# Nanobody swaps against a bacterial HIT domain-containing protein

The target is a bacterial HIT domain-containing protein.

Target sequence: MNCIFCNIEQSRIIDQDAFFFVIRDGYPVTEGHSLFIPYRHALTWFDLTSEEHAALNALLTKQKKLLQEADNTITGFNIGMNCGEDAGQSVMHCHIHLIPRRKGDMEDPKGGVRGVIPHKQKY

Starting nanobody, numbered sequentially along the chain: QVQLVESGGGLVQAGGSLRLSCAASGFTVSSNIIHWYRQAPGKEREWVAAILPNGGTTHYADSVKGRFTISRDNAKNTVYLQMNSLKPEDTAVYYCNVIIRPYGRPGDEYWGQGTQVTVSA

Predicted starting complex, target first:
């Protein structure tokens, strides 16, 4: 019944536009890990409107710039989302992850998002 | 009960100006994101502009940037869309829109009835 992203304390919102708000992840993978969340209760990235897709792209680009301006050790990013329970979506309100990456933050990062299935990350 | 009532539409010649109003009741405009959308005959509804709560930051579709200005008057609980340098392609029914999210549940989306803007060549 309650959607935690529909009930976000305003003080947690670090940026927003007409369609999305941004918060820091409560369980960050790296420092600066951010979530991009539509105000409308859309289920997944696939349920976003054309305007929402455009707004998300602009806001991601803005936040990438702000993060790198604040921390020049950030040298890469992963962007991703879990669409559906079988892909690991646990909150049924669309949220897109932006995860800053830094040299040495993982011993062997090659493969990146392939690691959603850990033994398949390497190829 | 939440209501949005648009007004100020009409017939205007290309290059002219109009100011639309969106009078709100049942919620506070300064605490919510208010959008303007428009829909031309035979086309899908198109987002036009938004004004955010708190500082009142504004956002615009590329097609209207520099020509349209969204603003609000908190004392009158009203949002405005000032439309300058109007073009025939701005002809549409204009709607204001809000999503209200009380008590942390999925929000209800509200639309006004619309106001017709017709721009003649």
């Amino acid at each position: 019944m309650n959607c935690i992203f529909c009930n976000i304390e305003q003080s947690r919102i670090i940026d927003q536009d007409a369609f999305f708000f941004v918060i820091r992840d409560g369980y960050p993978v790296t420092e600066g890990h951010s979530l991009f969340i539509p105000y409308r209760h859309a289920l997944t990235w696939f349920d976003l409107t054309s305007e929402e897709h455009a707004a998300l792209n602009a806001l991601l680009t803005k936040q990438k710039k702000l993060l790198q301006e604040a921390d020049n050790t950030i040298t890469g990013f992963n962007i991703g989302m879990n669409c559906g329970e079988d892909a690991g979506q646990s909150v049924m309100h669309c949220h897109i992850h932006l995860i800053p990456r830094r040299k040495g933050d993982m011993e062997d990062p090659k493969g990146g998002v392939r690691g959603v299935i850990p033994h398949k990350q390497k190829y | 009960q939440v209501q949005l009532v648009e007004s100020g539409g009409g017939l205007v010649q290309a290059g002219g100006s109009l100011r639309l109003s969106c009078a709100a009741s049942g919620f506070t405009v300064s605490s919510n994101i208010i959008h303007w959308y428009r829909q031309a005959p035979g086309k899908e509804r198109e987002w036009v502009a938004a004004i955010l709560p708190n500082g009142g930051t504004t956002h615009y579709a590329d097609s209207v940037k520099g020509r349209f200005t969204i603003s609000r008057d908190n004392a009158k609980n009203t949002v405005y869309l000032q439309m300058n340098s109007l073009k025939p392609e701005d002809t549409a029914v204009y709607y204001c829109n809000v999503i209200i999210r009380p008590y942390g549940r999925p929000g209800d989306e509200y639309w006004g009835q619309g106001t017709q803007v017709t721009v003649s060549a």

All structures here are computed rather than measured, so every effect on binding is a prediction.

## I33S

Q: In the starting design, the initial reference, binder Ile33 in CDR1 rests against target Tyr39. What does a swap to serine do?

A: It is predicted to be deleterious, and the variant cannot be placed reliably on the target. Small, polar serine probably lacks the hydrophobic surface that isoleucine offers the aromatic ring.

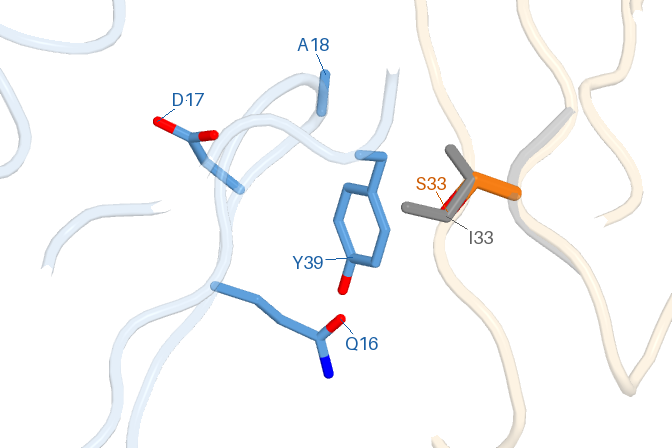
I33S near target Gln16, Asp17, Ala18 and Tyr39, with the old side chain gray, the new one orange and target residues blue. Each close-up shows one of several predicted models, with close polar atoms joined by dashes; only those that persist from model to model count as bonds in the text.

## I33F, L52F and H59Y

Q: Binder Ile33 touches target Tyr39, while in CDR2, Leu52 covers target Gln16, Asp17 and Ala18, and binder His59 meets target Asp17. How do two phenylalanines and a tyrosine fare here?

A: Together they are predicted to be deleterious, so the reference stays. No dependable binding geometry emerges. The added bulk may crowd the interface, but this variant cannot single out a cause.

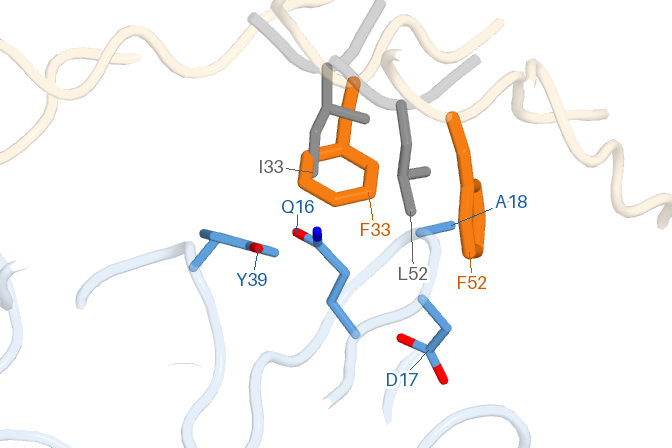
I33F and L52F beside target Gln16, Asp17, Ala18 and Tyr39.

## I33W, H59N and P106T

Q: Binder Ile33, His59 and the CDR3 residue Pro106 contact target Tyr39, Asp17 and His41, respectively. What if they become tryptophan, asparagine and threonine?

A: The predicted effect is deleterious, and the new contacts are uncertain. Tryptophan could be too large, or losing proline could loosen CDR3, but the effects cannot be separated.

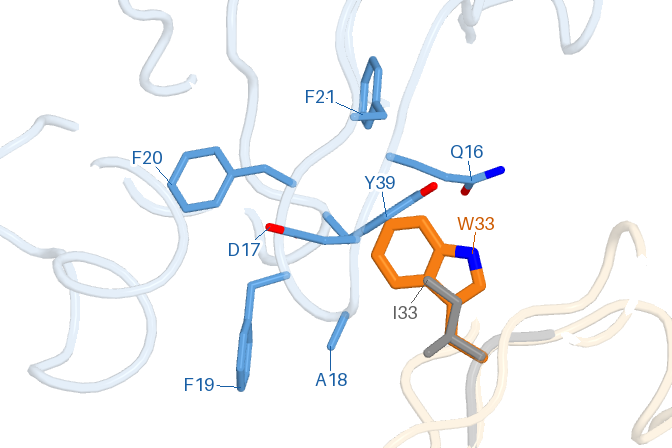
I33W with target Gln16 through Phe21 and Tyr39.

## I33F

Q: What happens when phenylalanine alone replaces binder Ile33, next to target Tyr39?

A: This swap is also predicted to be deleterious, with no trustworthy placement. Aromatic rings can stack, but since serine and phenylalanine both lose ground, the site seems to prefer isoleucine's intermediate size and shape.

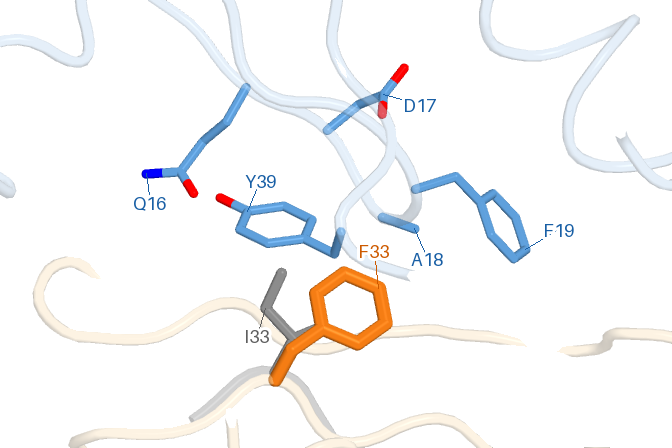
I33F with target Gln16 through Phe19 and Tyr39.

## P106E

Q: Binder Pro106 lies against target His41. What comes of exchanging its rigid ring for a flexible, negatively charged glutamate?

A: The swap is predicted to be neutral and is not carried forward. Binder Glu106 touches target Cys3 instead, suggesting that this part of CDR3 can trade one contact for another at little cost.

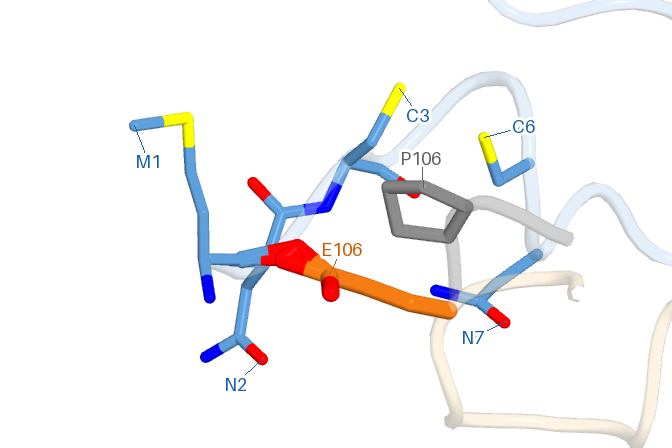
P106E near target Met1, Asn2, Cys3, Cys6 and Asn7.

## R101Y

Q: Binder Arg101 in CDR3 leans on target Cys6 and Tyr39 and hydrogen-bonds to the latter's backbone. How does tyrosine compare?

A: Tyrosine is predicted to be deleterious, leaving the starting design as the reference. Its contacts cannot be assigned with confidence. A stiff ring probably cannot reproduce arginine's long reach and ability to donate hydrogen bonds to backbone carbonyls.

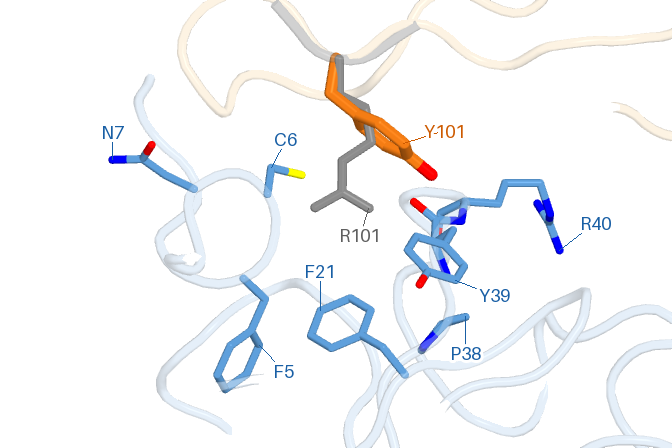
R101Y among target residues including Phe5, Cys6, Tyr39 and Arg40.

## P102G

Q: Binder Pro102 in CDR3 has no lasting contact with the target. What does glycine do in its place?

A: The swap is predicted to be beneficial, and this variant becomes the reference. Binder Gly102 forms a main-chain hydrogen bond with the backbone of target Cys6. Meanwhile, binder Arg101 gives up its packing on that cysteine and its bond to target Tyr39. Unlike proline, glycine has an amide hydrogen and great backbone freedom, which may let the loop settle differently.

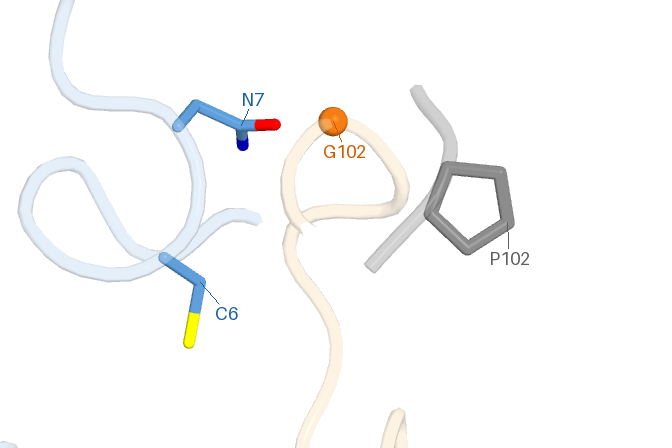
P102G beside target Cys6 and Asn7.

## L52G, R101K and D108Q

Q: Binder Leu52 now touches target Gln16 and Asp17, binder Arg101 bonds to target Gln10 and rests on Tyr39, and Asp108 in CDR3 has no steady partner. What follows from glycine, lysine and glutamine at these positions?

A: The combination is predicted to be strongly deleterious and is dropped. No reliable complex emerges. Removing leucine's side chain and arginine's guanidinium group are both plausible costs, though neither is tested alone.

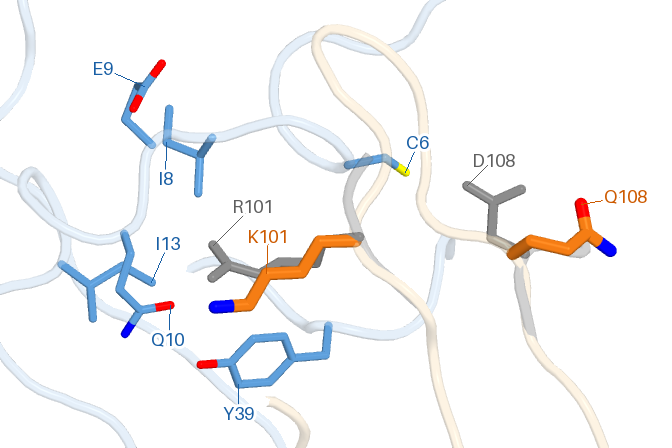
R101K and D108Q with target residues including Cys6, Gln10 and Tyr39.

## H59Y

Q: Binder His59 sits against target Asp17 and Ala18. What is the effect of tyrosine as a single swap?

A: H59Y is predicted to be beneficial and joins P102G in the reference. Tyrosine touches the same target residues, so the contacts do not explain the gain, although a larger ring may cover them better. Its earlier appearance alongside I33F and L52F shows that a losing combination can contain a swap that is useful in another setting.

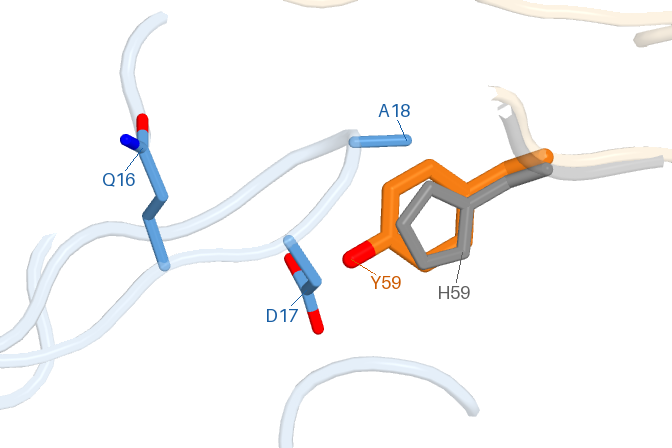
H59Y beside target Gln16, Asp17 and Ala18.

## E109K

Q: Binder Glu109 in CDR3 only grazes target Arg40. What happens when lysine reverses its charge?

A: The prediction is strongly deleterious, and the variant finds no convincing position on the target. Lysine probably turns an attraction to the positive arginine into repulsion. Charges act over a distance, so even a light contact can matter.

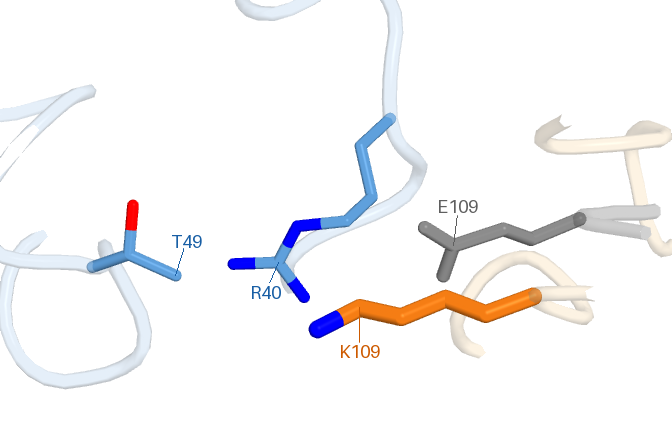
E109K with target Arg40 and Thr49.

## G102A

Q: Binder Gly102 shares a backbone hydrogen bond with target Cys6. What does adding alanine's methyl group do?

A: Alanine is predicted to be deleterious, so glycine stays. The bond disappears, binder Ile99 and Pro106 lose touch with target Tyr39 and His41, and binder framework residue Trp47 gains contact with target Ala18. Since alanine also has an amide hydrogen, glycine's advantage probably lies in its small size or flexibility.

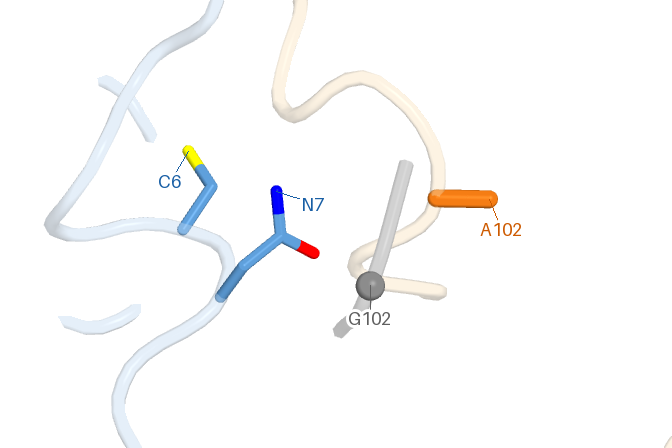
G102A beside target Cys6 and Asn7.

## L52R, Y59R and R101K

Q: Binder Leu52 meets target Gln16 and Asp17, binder Tyr59 meets target Asp17 and Ala18, and binder Arg101 meets target Tyr39. How do two arginines and a lysine perform instead?

A: They are predicted to be strongly deleterious, with no dependable picture of their contacts. Although the target's Asp17 is acidic, added positive charge may not make up for lost leucine and tyrosine packing. R101K could also contribute.

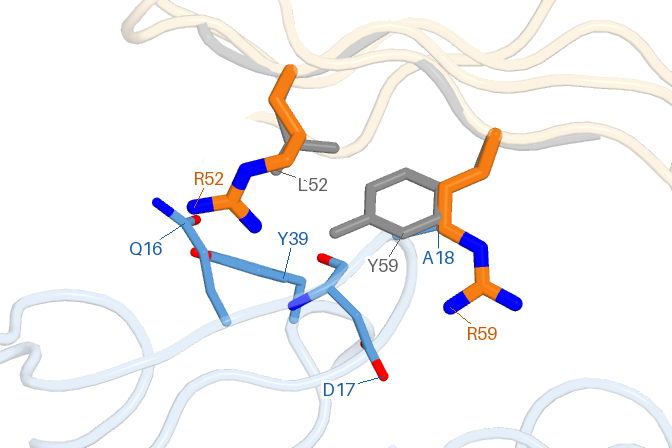
L52R and Y59R near target Gln16, Asp17, Ala18 and Tyr39.

## I33T

Q: Binder Ile33 still rests on target Tyr39. How does threonine, similarly branched but smaller and polar, compare?

A: Threonine is predicted to be strongly deleterious and is not kept. It leaves target Tyr39 and only brushes Ala18, while binder Gly102 loses its bond to target Cys6. Taken with the other swaps here, this suggests that a well-fitted hydrophobic side chain helps seat the wider interface.

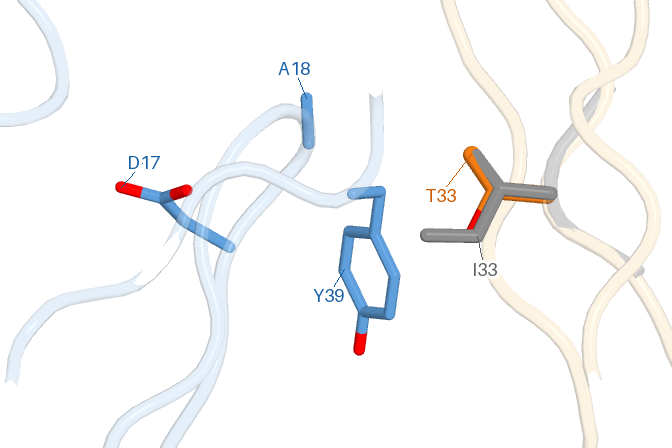
I33T with target Asp17, Ala18 and Tyr39.

## N32D, I34T and I100V

Q: Binder Asn32 and Ile34 in CDR1 and Ile100 in CDR3 make no persistent target contacts. What if they become aspartate, threonine and valine?

A: The set is predicted to be beneficial, and all three enter the reference. None gains a steady contact itself, but binder Trp47 reaches target Ala18, binder Leu52 trades target Asp17 for Tyr39, and binder Arg101 bonds to the backbone of target Phe5. Binder Gly102 loses its bond to target Cys6, so that bond appears dispensable here. The swaps may reposition the loops indirectly, and none can take individual credit.

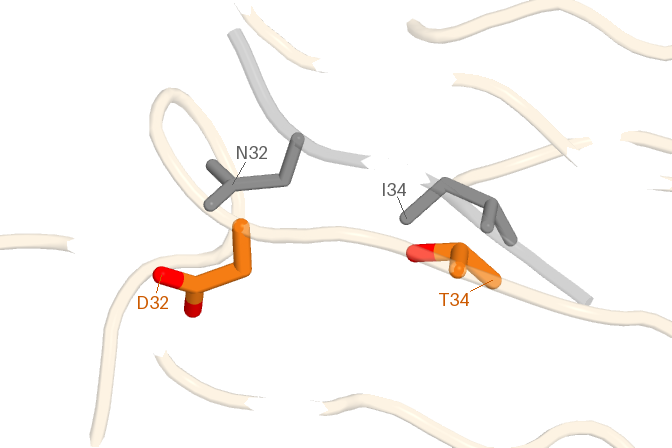
N32D and I34T, with no target residue close enough to be drawn.

## L52Q, Y59N and P106E

Q: Binder Leu52 now touches target Gln16 and Tyr39, and binder Pro106 touches target Cys6 and Asn7. Binder Tyr59 covers target Asp17 and Ala18 and bonds to the Gln16 backbone. What do glutamine at 52, asparagine at 59 and glutamate at 106 do?

A: This variant is predicted to be strongly deleterious, and its placement is uncertain. P106E alone was neutral in an earlier background, which hints that lost CDR2 packing is responsible, but the proline's contacts have since changed.

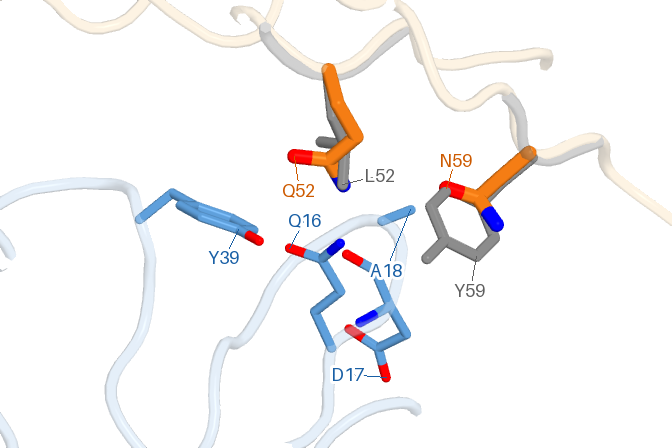
L52Q and Y59N near target Gln16, Asp17, Ala18 and Tyr39.

## H35I

Q: Binder His35 in CDR1 hydrogen-bonds to the backbone of target Ala18 and lies against Phe19. What does isoleucine do here?

A: The swap is predicted to be strongly deleterious, and the reference stands. Isoleucine still touches target Phe19, but its side chain cannot form the hydrogen bond, and binder Arg101 also loses its bond to target Phe5. Histidine probably provides a polar anchor that packing alone cannot replace.

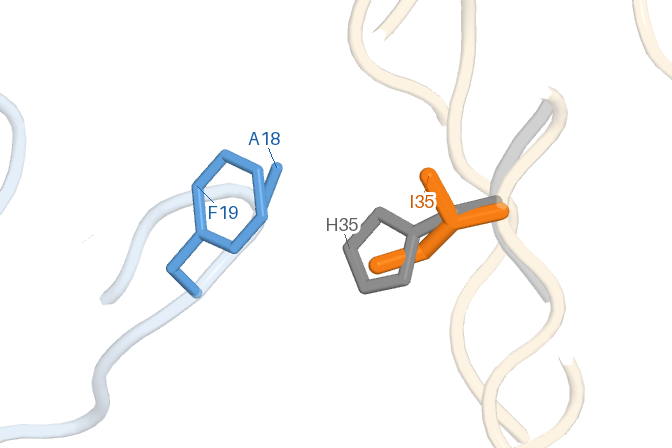
H35I beside target Ala18 and Phe19.

## The design with N32D, I34T, H59Y, I100V and P102G

The best design overall carries these five swaps. It is predicted to be far better than the start, with moderate confidence in its modelled interface.

Final sequence: QVQLVESGGGLVQAGGSLRLSCAASGFTVSSDITHWYRQAPGKEREWVAAILPNGGTTYYADSVKGRFTISRDNAKNTVYLQMNSLKPEDTAVYYCNVIVRGYGRPGDEYWGQGTQVTVSA

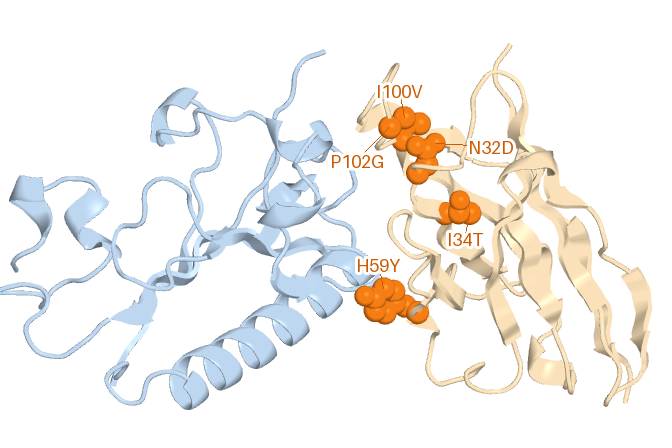
The whole final complex, with the target pale blue, the binder pale orange and side chains that differ from the start as orange spheres.

## What this target wants from a binder

The predictions favor snug packing around target Gln16 through Phe19 and Tyr39, supported by hydrogen bonds to the target's backbone. On the binder, that means a medium-sized aliphatic Ile33, a hydrogen-bonding His35, an aromatic Tyr59 and a long Arg101, which reaches the backbones of target Phe5 and Tyr39. Hydrophobic Leu52 in CDR2 also seems preferred, though it changes only in combinations. Binder Trp47, Ala50 and Ile99 add packing, and binder Asn54 bonds to target Gln10, but these positions are untested.

The predictions also favor a flexible glycine at binder position 102, an acidic residue at 109 facing target Arg40, and N32D, I34T and I100V as a group. Binder position 106 appears more tolerant, at least in the starting design. The binder changes to avoid are polar or aromatic residues at 33, loss of the hydrogen bond at 35, tyrosine at 101, proline or alanine at 102, and a positive charge at 109.